A phenylalanine on a helix, with arginines close by, marked the site on this target, a MerR family transcriptional regulator from Mycobacteriaceae. The starting design was a 78-residue minibinder.

Target sequence: MLDIAEVATRSGLTSSALRFYERRGLISSGERNGLRRTYEPDVLDRLALISCAKAAGFTLAQIERFLRATPSDTELRSRMAEKARQLDEEIARLTRMRDSLTHAVTCTHTPLVECPEFKARISDTDV

Starting binder: GLLSSLLVALDEFDPVFDDNNHEDLVLYVDAILEDVGDDEEEVKSARRLFRSLFREFSSTISAKTLFRRFILAVAASQ

A model of the two together, with the target as the first chain:
Amino acid sequence: MLDIAEVATRSGLTSSALRFYERRGLISSGERNGLRRTYEPDVLDRLALISCAKAAGFTLAQIERFLRATPSDTELRSRMAEKARQLDEEIARLTRMRDSLTHAVTCTHTPLVECPEFKARISDTDV
Amino acid sequence: GLLSSLLVALDEFDPVFDDNNHEDLVLYVDAILEDVGDDEEEVKSARRLFRSLFREFSSTISAKTLFRRFILAVAASQ
Repeated sequence: MLDIAEVATRSGLTSSALRFYERRGLISSGERNGLRRTYEPDVLDRLALISCAKAAGFTLAQIERFLRATPSDTELRSRMAEKARQLDEEIARLTRMRDSLTHAVTCTHTPLVECPEFKARISDTDV
Repeated sequence: GLLSSLLVALDEFDPVFDDNNHEDLVLYVDAILEDVGDDEEEVKSARRLFRSLFREFSSTISAKTLFRRFILAVAASQ
């Protein structure tokens, strides 16, 4: 059994975030050790899955469903495919922004924002 | 303290929190206030303040904007 402070340290979440996840039903506490909540060690695996899904841009409602999903949940799998496509678009946008900044580092125009190549790169960026 | 806990929660919660889920905001605020201490006058005042802001604004502004307003109100009360 792990106490809430140890789970927080190992997961990188605050105690408040862990209490919220428990209130939300995404994790479950075990037996108390005195005044402290305790957790089975597998809670860390659950939190890692939640963190990964949040990083991919899923909402908590989608994550709750994802944690129970089977291959037969075709609607959820379709949402996963659409999210992957949206991430590809974001990667492309961020790549264009990175390239613009890289150019601006070597640009000699005064002021820098008047560089024609910099302006052209910014004009191509999706908003 | 309470304000520092709220500021950490705001920064952490943006990647976690669904901006359109006011019920999750209620749960999150409750979790923060429990972590700080339920019987302190500061926490009691903050809970009343949040309840007032929630009643007035929950139907008109996003959960994230409501949370930010709550934090600003707590800061102003200190």

The binder met the target's Phe20 and its surroundings with its first two helices and the loop between them. Each candidate was made from, and compared with, the best design so far, called the parent. Every structure and binding outcome here was computed; nothing was measured.

## Candidate 1: Phe17Leu

The binder's Phe17, in the loop, only grazed the target's Lys54. Following Phe17Leu, the binder was predicted to bind much more strongly, and it became the parent. Leu17 packed on the target's Phe20 and made a backbone hydrogen bond to Lys54. The smaller, more flexible side chain probably let the loop settle closer.

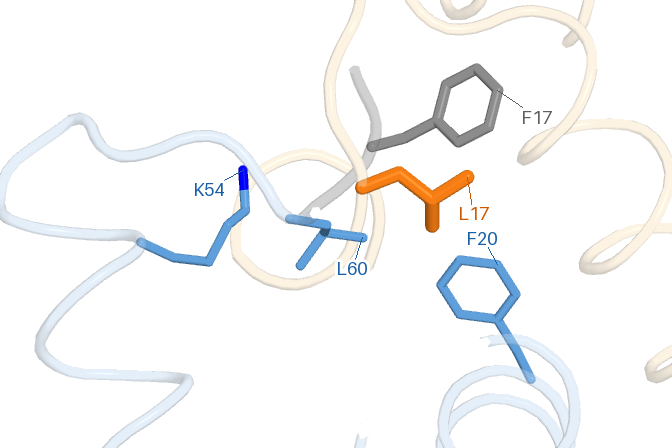
Phe17Leu near the target's Phe20, Lys54 and Leu60, with the old side chain gray, the new one orange and target residues blue. Only one of the repeated predictions is pictured each time, with dashes for its possible hydrogen bonds; some don't hold up in repeat predictions, and the text doesn't count them.

## Candidate 2: Asp24Pro and Tyr28Gln

In the binder's second helix, Asp24 and Tyr28 both lay against the target's Phe20, and Asp24 also formed a salt bridge with Arg24. The pair of substitutions was a large predicted loss for binding. No reliable pose emerged. Proline removed a charge and could have distorted the helix, while glutamine removed an aromatic ring; either might have been responsible.

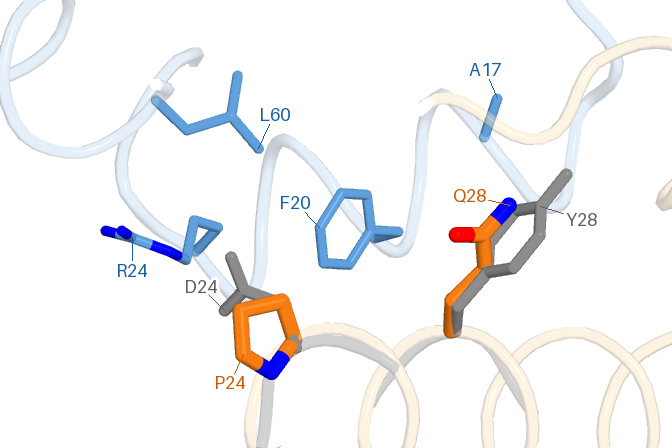
Asp24Pro and Tyr28Gln, laid onto the parent's pose, near the target's Phe20 and Arg24.

## Candidate 3: Glu12Gln and Asp18Ala

The binder's Glu12, in the first helix, hydrogen-bonded to the target's Thr14. Its loop residue Asp18 paired with Lys54, packed on Thr59 and Leu60, and hydrogen-bonded to the Leu60 backbone. In the prediction, this candidate underperformed the parent. Gln12 and Ala18 kept only glancing contact, and the binder's Val16 and Leu17 lost their backbone hydrogen bonds. New contacts elsewhere apparently did not make up for these polar anchors.

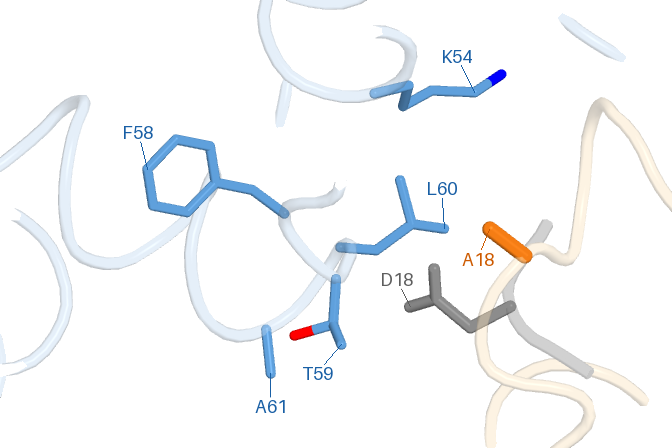
Asp18Ala beside the target's Lys54, Thr59 and Leu60.

## Candidate 4: Leu17Thr

The binder's Leu17 rested on the target's Phe20, its backbone bonded to Lys54. Leu17Thr likely made it a looser binder than the parent. Thr17 kept both interactions, so the contacts did not explain the drop. A shorter, more polar side chain may have covered the ring less well.

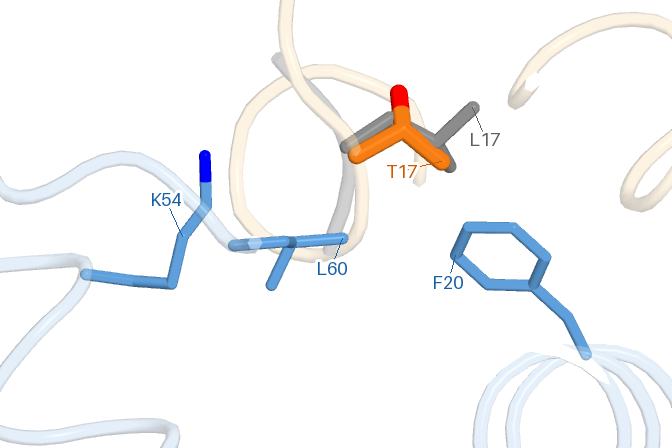
Leu17Thr with the target's Phe20, Lys54 and Leu60.

## Candidate 5: Tyr28Val

The binder's Tyr28 packed on the target's Phe20. Predicted binding after Tyr28Val deteriorated sharply. Val28 still reached Phe20, but the pose shifted: the binder's Leu17 left that ring, and its Val16 lost a backbone hydrogen bond to the target's Tyr21. Valine was perhaps too small to hold the helix in place.

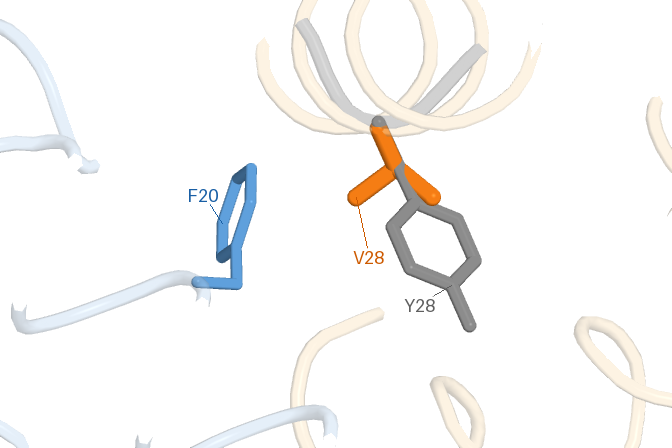
Tyr28Val at the target's Phe20, with the parent laid onto the new pose.

## Candidate 6: Ala31Glu and Glu34Asp

Farther along the binder's second helix, Ala31 touched the target's Ser16 and Arg19, and Glu34 formed a salt bridge with Arg23. When both substitutions were introduced, the modelled complex was much weaker. Glu31 paired with both arginines, but the shorter Asp34 held no lasting contact, and the binder's Val16 lost much of its grip. The new salt bridges may have come at the cost of fit elsewhere.

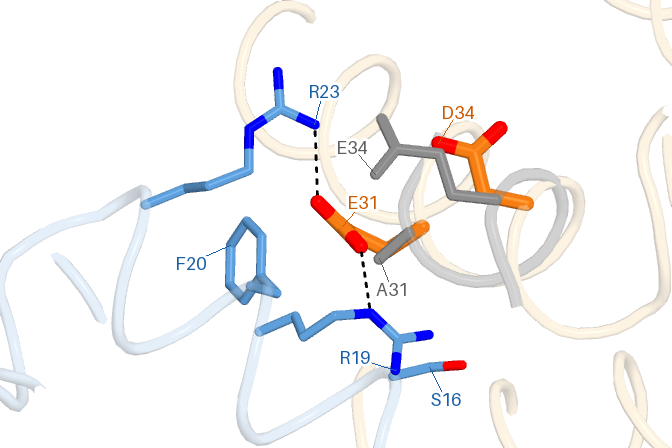
Ala31Glu and Glu34Asp near the target's Ser16, Arg19 and Arg23.

## Candidate 7: Tyr28Phe

The parent still carried Tyr28 against the target's Phe20. Following Tyr28Phe, the binder was expected to bind about as strongly as before, and the parent was retained. Phe28 packed on both Phe20 and Ala17 of the target. Together with the valine result, this suggested that the ring mattered and the hydroxyl did not.

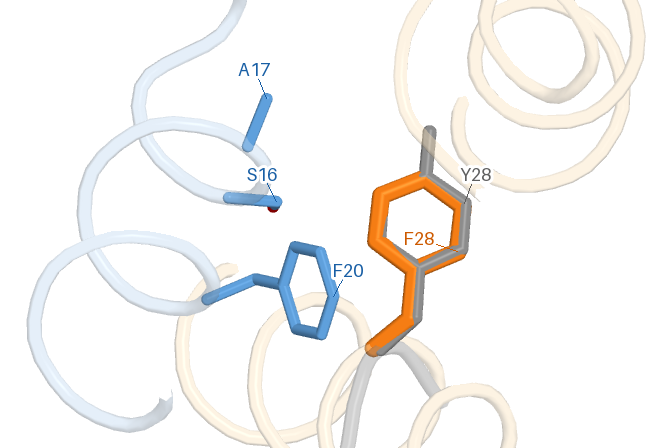
Tyr28Phe beside the target's Ser16, Ala17 and Phe20.

## Candidate 8: Asn21His

The binder's Asn21, in the loop, merely brushed the target's Arg24. Asn21His was computed to be binding-neutral and was not carried forward. His21 was just as peripheral, which probably explained the tolerance.

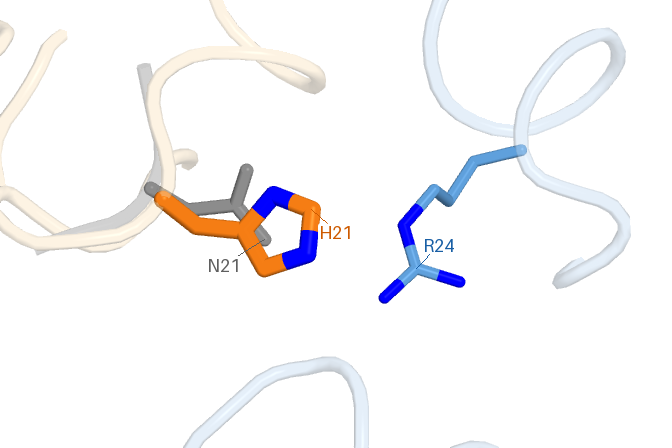
Asn21His near the target's Arg24.

## Candidate 9: Asp24Asn

The binder's Asp24 packed on the target's Phe20 and Arg24, pairing with the arginine's charge. With Asp24Asn, the modelled binder fell far short of the parent. Asn24 stayed on Phe20, but the salt bridge became a hydrogen bond, and the binder's Val16 came away from the target's Ala17 and Tyr21. Because asparagine has nearly the shape of aspartate, the lost charge was the likely cause.

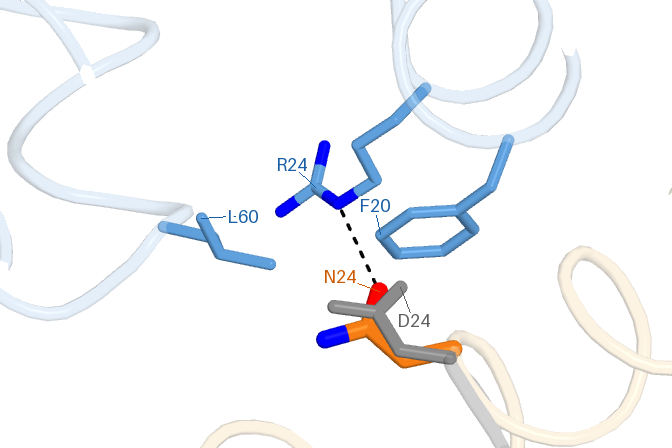
Asp24Asn with the target's Phe20 and Arg24.

## Candidate 10: Leu27Phe

The binder's Leu27, in the second helix, leaned on the target's Phe20. Leu27Phe likely made it a far looser binder than the parent. Phe27 touched the same residue, leaving no clear explanation in the contacts. A rigid ring may have suited this space less well than leucine.

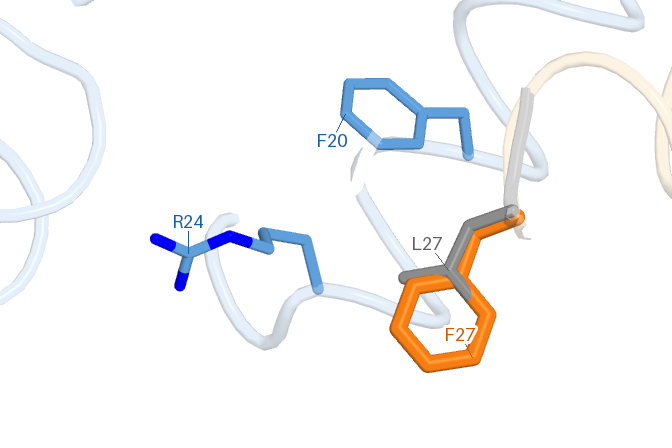
Leu27Phe beside the target's Phe20 and Arg24.

## Candidate 11: Val16Gln and Asp24Gln

The binder's Val16, in the first helix, packed among the target's Ala17, Phe20 and Tyr21, with a backbone hydrogen bond to the last. Its Asp24 paired with Arg24. Computed binding after the two substitutions deteriorated greatly, and the binder could not be placed with confidence. Charge loss at position 24 might have sufficed, so the cost of a polar side chain at 16 remained unknown.

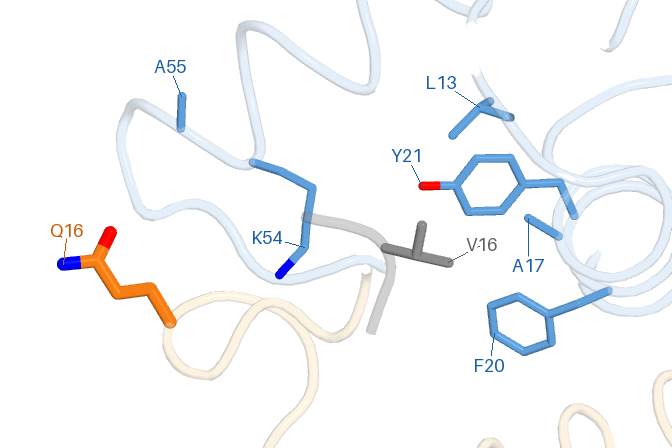
Val16Gln, laid onto the parent's pose, among the target's Ala17, Phe20 and Tyr21.

## Candidate 12: Leu27Trp

The parent's Leu27 lay on the target's Phe20. When Leu27Trp was introduced, the predicted complex was far weaker, with no dependable pose. As with phenylalanine, the result suggested that this position had little room for an aromatic side chain.

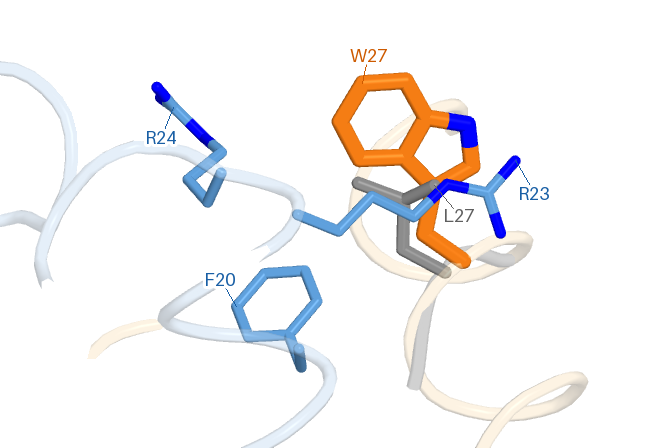
Leu27Trp near the target's Phe20, Arg23 and Arg24.

## Candidate 13: Glu12Pro and Asp18Asn

The binder's Glu12 held the target's Thr14, while its Asp18 engaged Lys54, Thr59 and Leu60. Following these substitutions, the binder was predicted to bind much more weakly. Its placement became uncertain. Proline could not supply glutamate's hydrogen bonds, and asparagine could not form a salt bridge, but their effects were not separable.

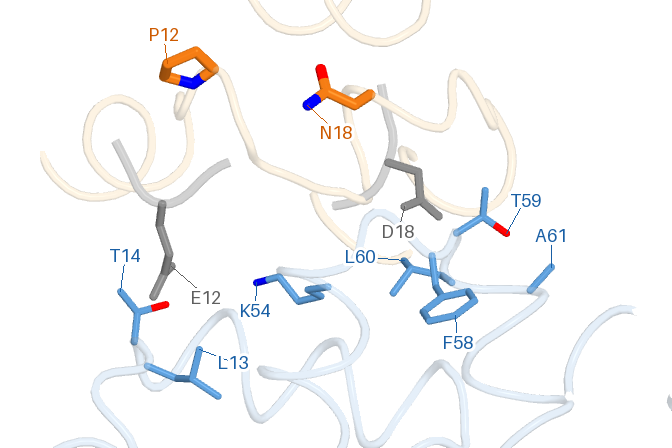
Glu12Pro and Asp18Asn near the target's Thr14, Lys54, Thr59 and Leu60.

## Candidate 14: Asp18Gln and Ala31Trp

The binder's Asp18 paired with the target's Lys54, and its small Ala31 sat against Ser16 and Arg19. This combination was a heavy loss for modelled binding and yielded no trustworthy pose. The missing charge at 18, crowding by tryptophan at 31, or both could have accounted for it.

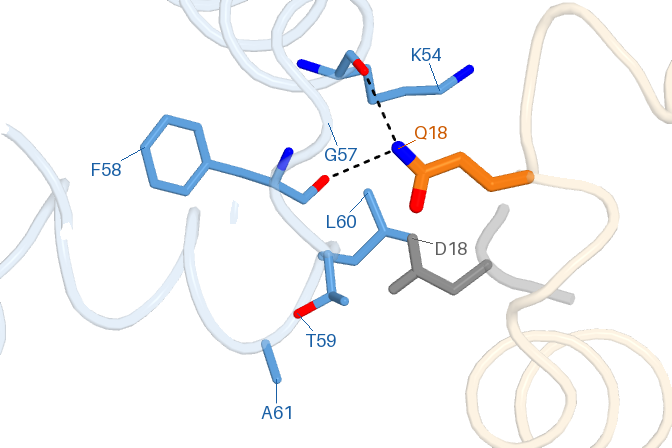
Asp18Gln beside the target's Lys54, Thr59 and Leu60.

## Candidate 15: Pro15Arg and Ala31Thr

The binder's Pro15, in the first helix, made only faint contact with the target's Tyr21 and Lys54, while its Ala31 touched Ser16 and Arg19. In the prediction, this candidate outperformed the parent and replaced it. Arg15 hydrogen-bonded to the backbone of the target's Gly12. Thr31 kept alanine's packing and added a hydrogen bond to Arg23. Either new bond might have helped, as neither substitution was tried alone.

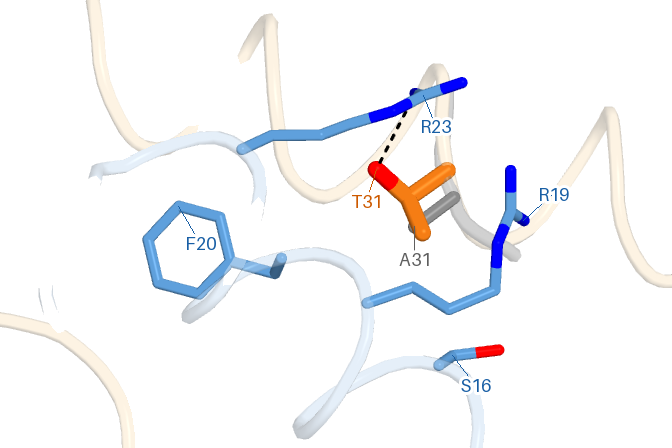
Ala31Thr among the target's Ser16, Arg19 and Arg23.

## Candidate 16: Leu17Met and Asp35Glu

The binder's Leu17 packed on the target's Phe20, and its second-helix Asp35 bonded to Ser16 and paired with Arg19. The two substitutions likely made the binder neither tighter nor looser, and the parent stood. Met17 kept leucine's contacts. Glu35 gave up Arg19 and hydrogen-bonded to both Ser15 and Ser16, while the binder's Arg15 lost its bond to Gly12. Gains and losses may have balanced.

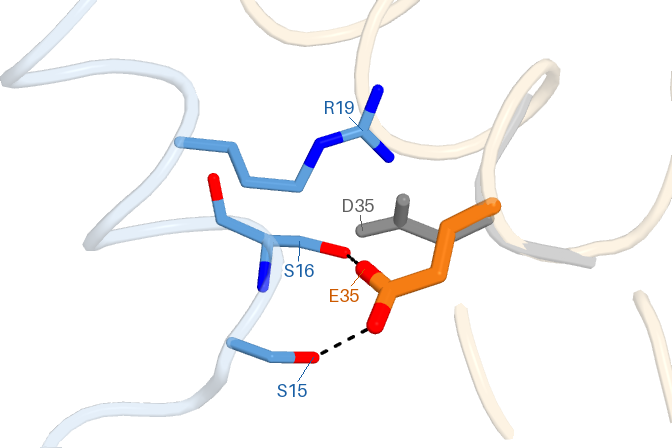
Asp35Glu near the target's Ser15, Ser16 and Arg19.

## What the predictions favored

The best design was candidate 15, carrying Phe17Leu, Pro15Arg and Ala31Thr. Its interface was modelled with confidence, and its predicted binding was far better than the starting design's.

Final binder: GLLSSLLVALDEFDRVLDDNNHEDLVLYVDTILEDVGDDEEEVKSARRLFRSLFREFSSTISAKTLFRRFILAVAASQ

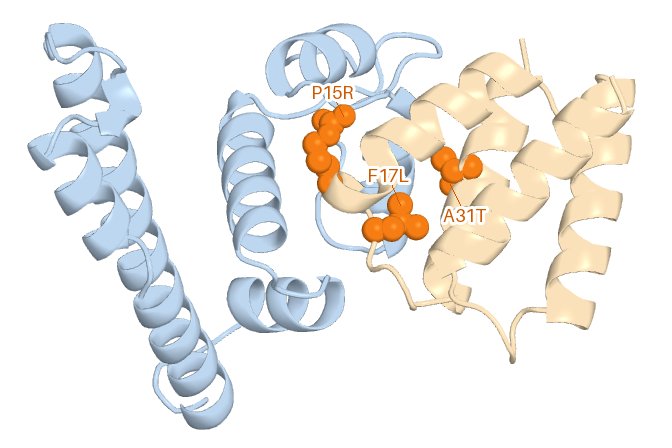
The final complex, with the target pale blue, the binder pale orange and side chains that differ from the start as orange spheres.

The predictions favored a fitted nonpolar cluster around the target's Phe20: leucine, or possibly methionine, at binder position 17, leucine at 27 and tyrosine or phenylalanine at 28. The binder's Val16 completed the cluster but was never changed alone.

Around it, they favored acidic side chains, most clearly the binder's Asp24 facing the target's Arg24. The binder's Asp18 at Lys54, Glu12 at Thr14, and Glu34 and Asp35 at the Arg19 and Arg23 patch were supported only by their contacts and by paired substitutions. Threonine at 31 and arginine at 15 were favored together, while position 21 tolerated histidine.

The changes to avoid, by these predictions, were aromatic rings at 17 or 27, short branched side chains at 17 or 28, and loss of the charge at 24. Every candidate with a new proline, a neutral residue at 18, or glutamate or tryptophan at 31 also fared worse, though always alongside another substitution.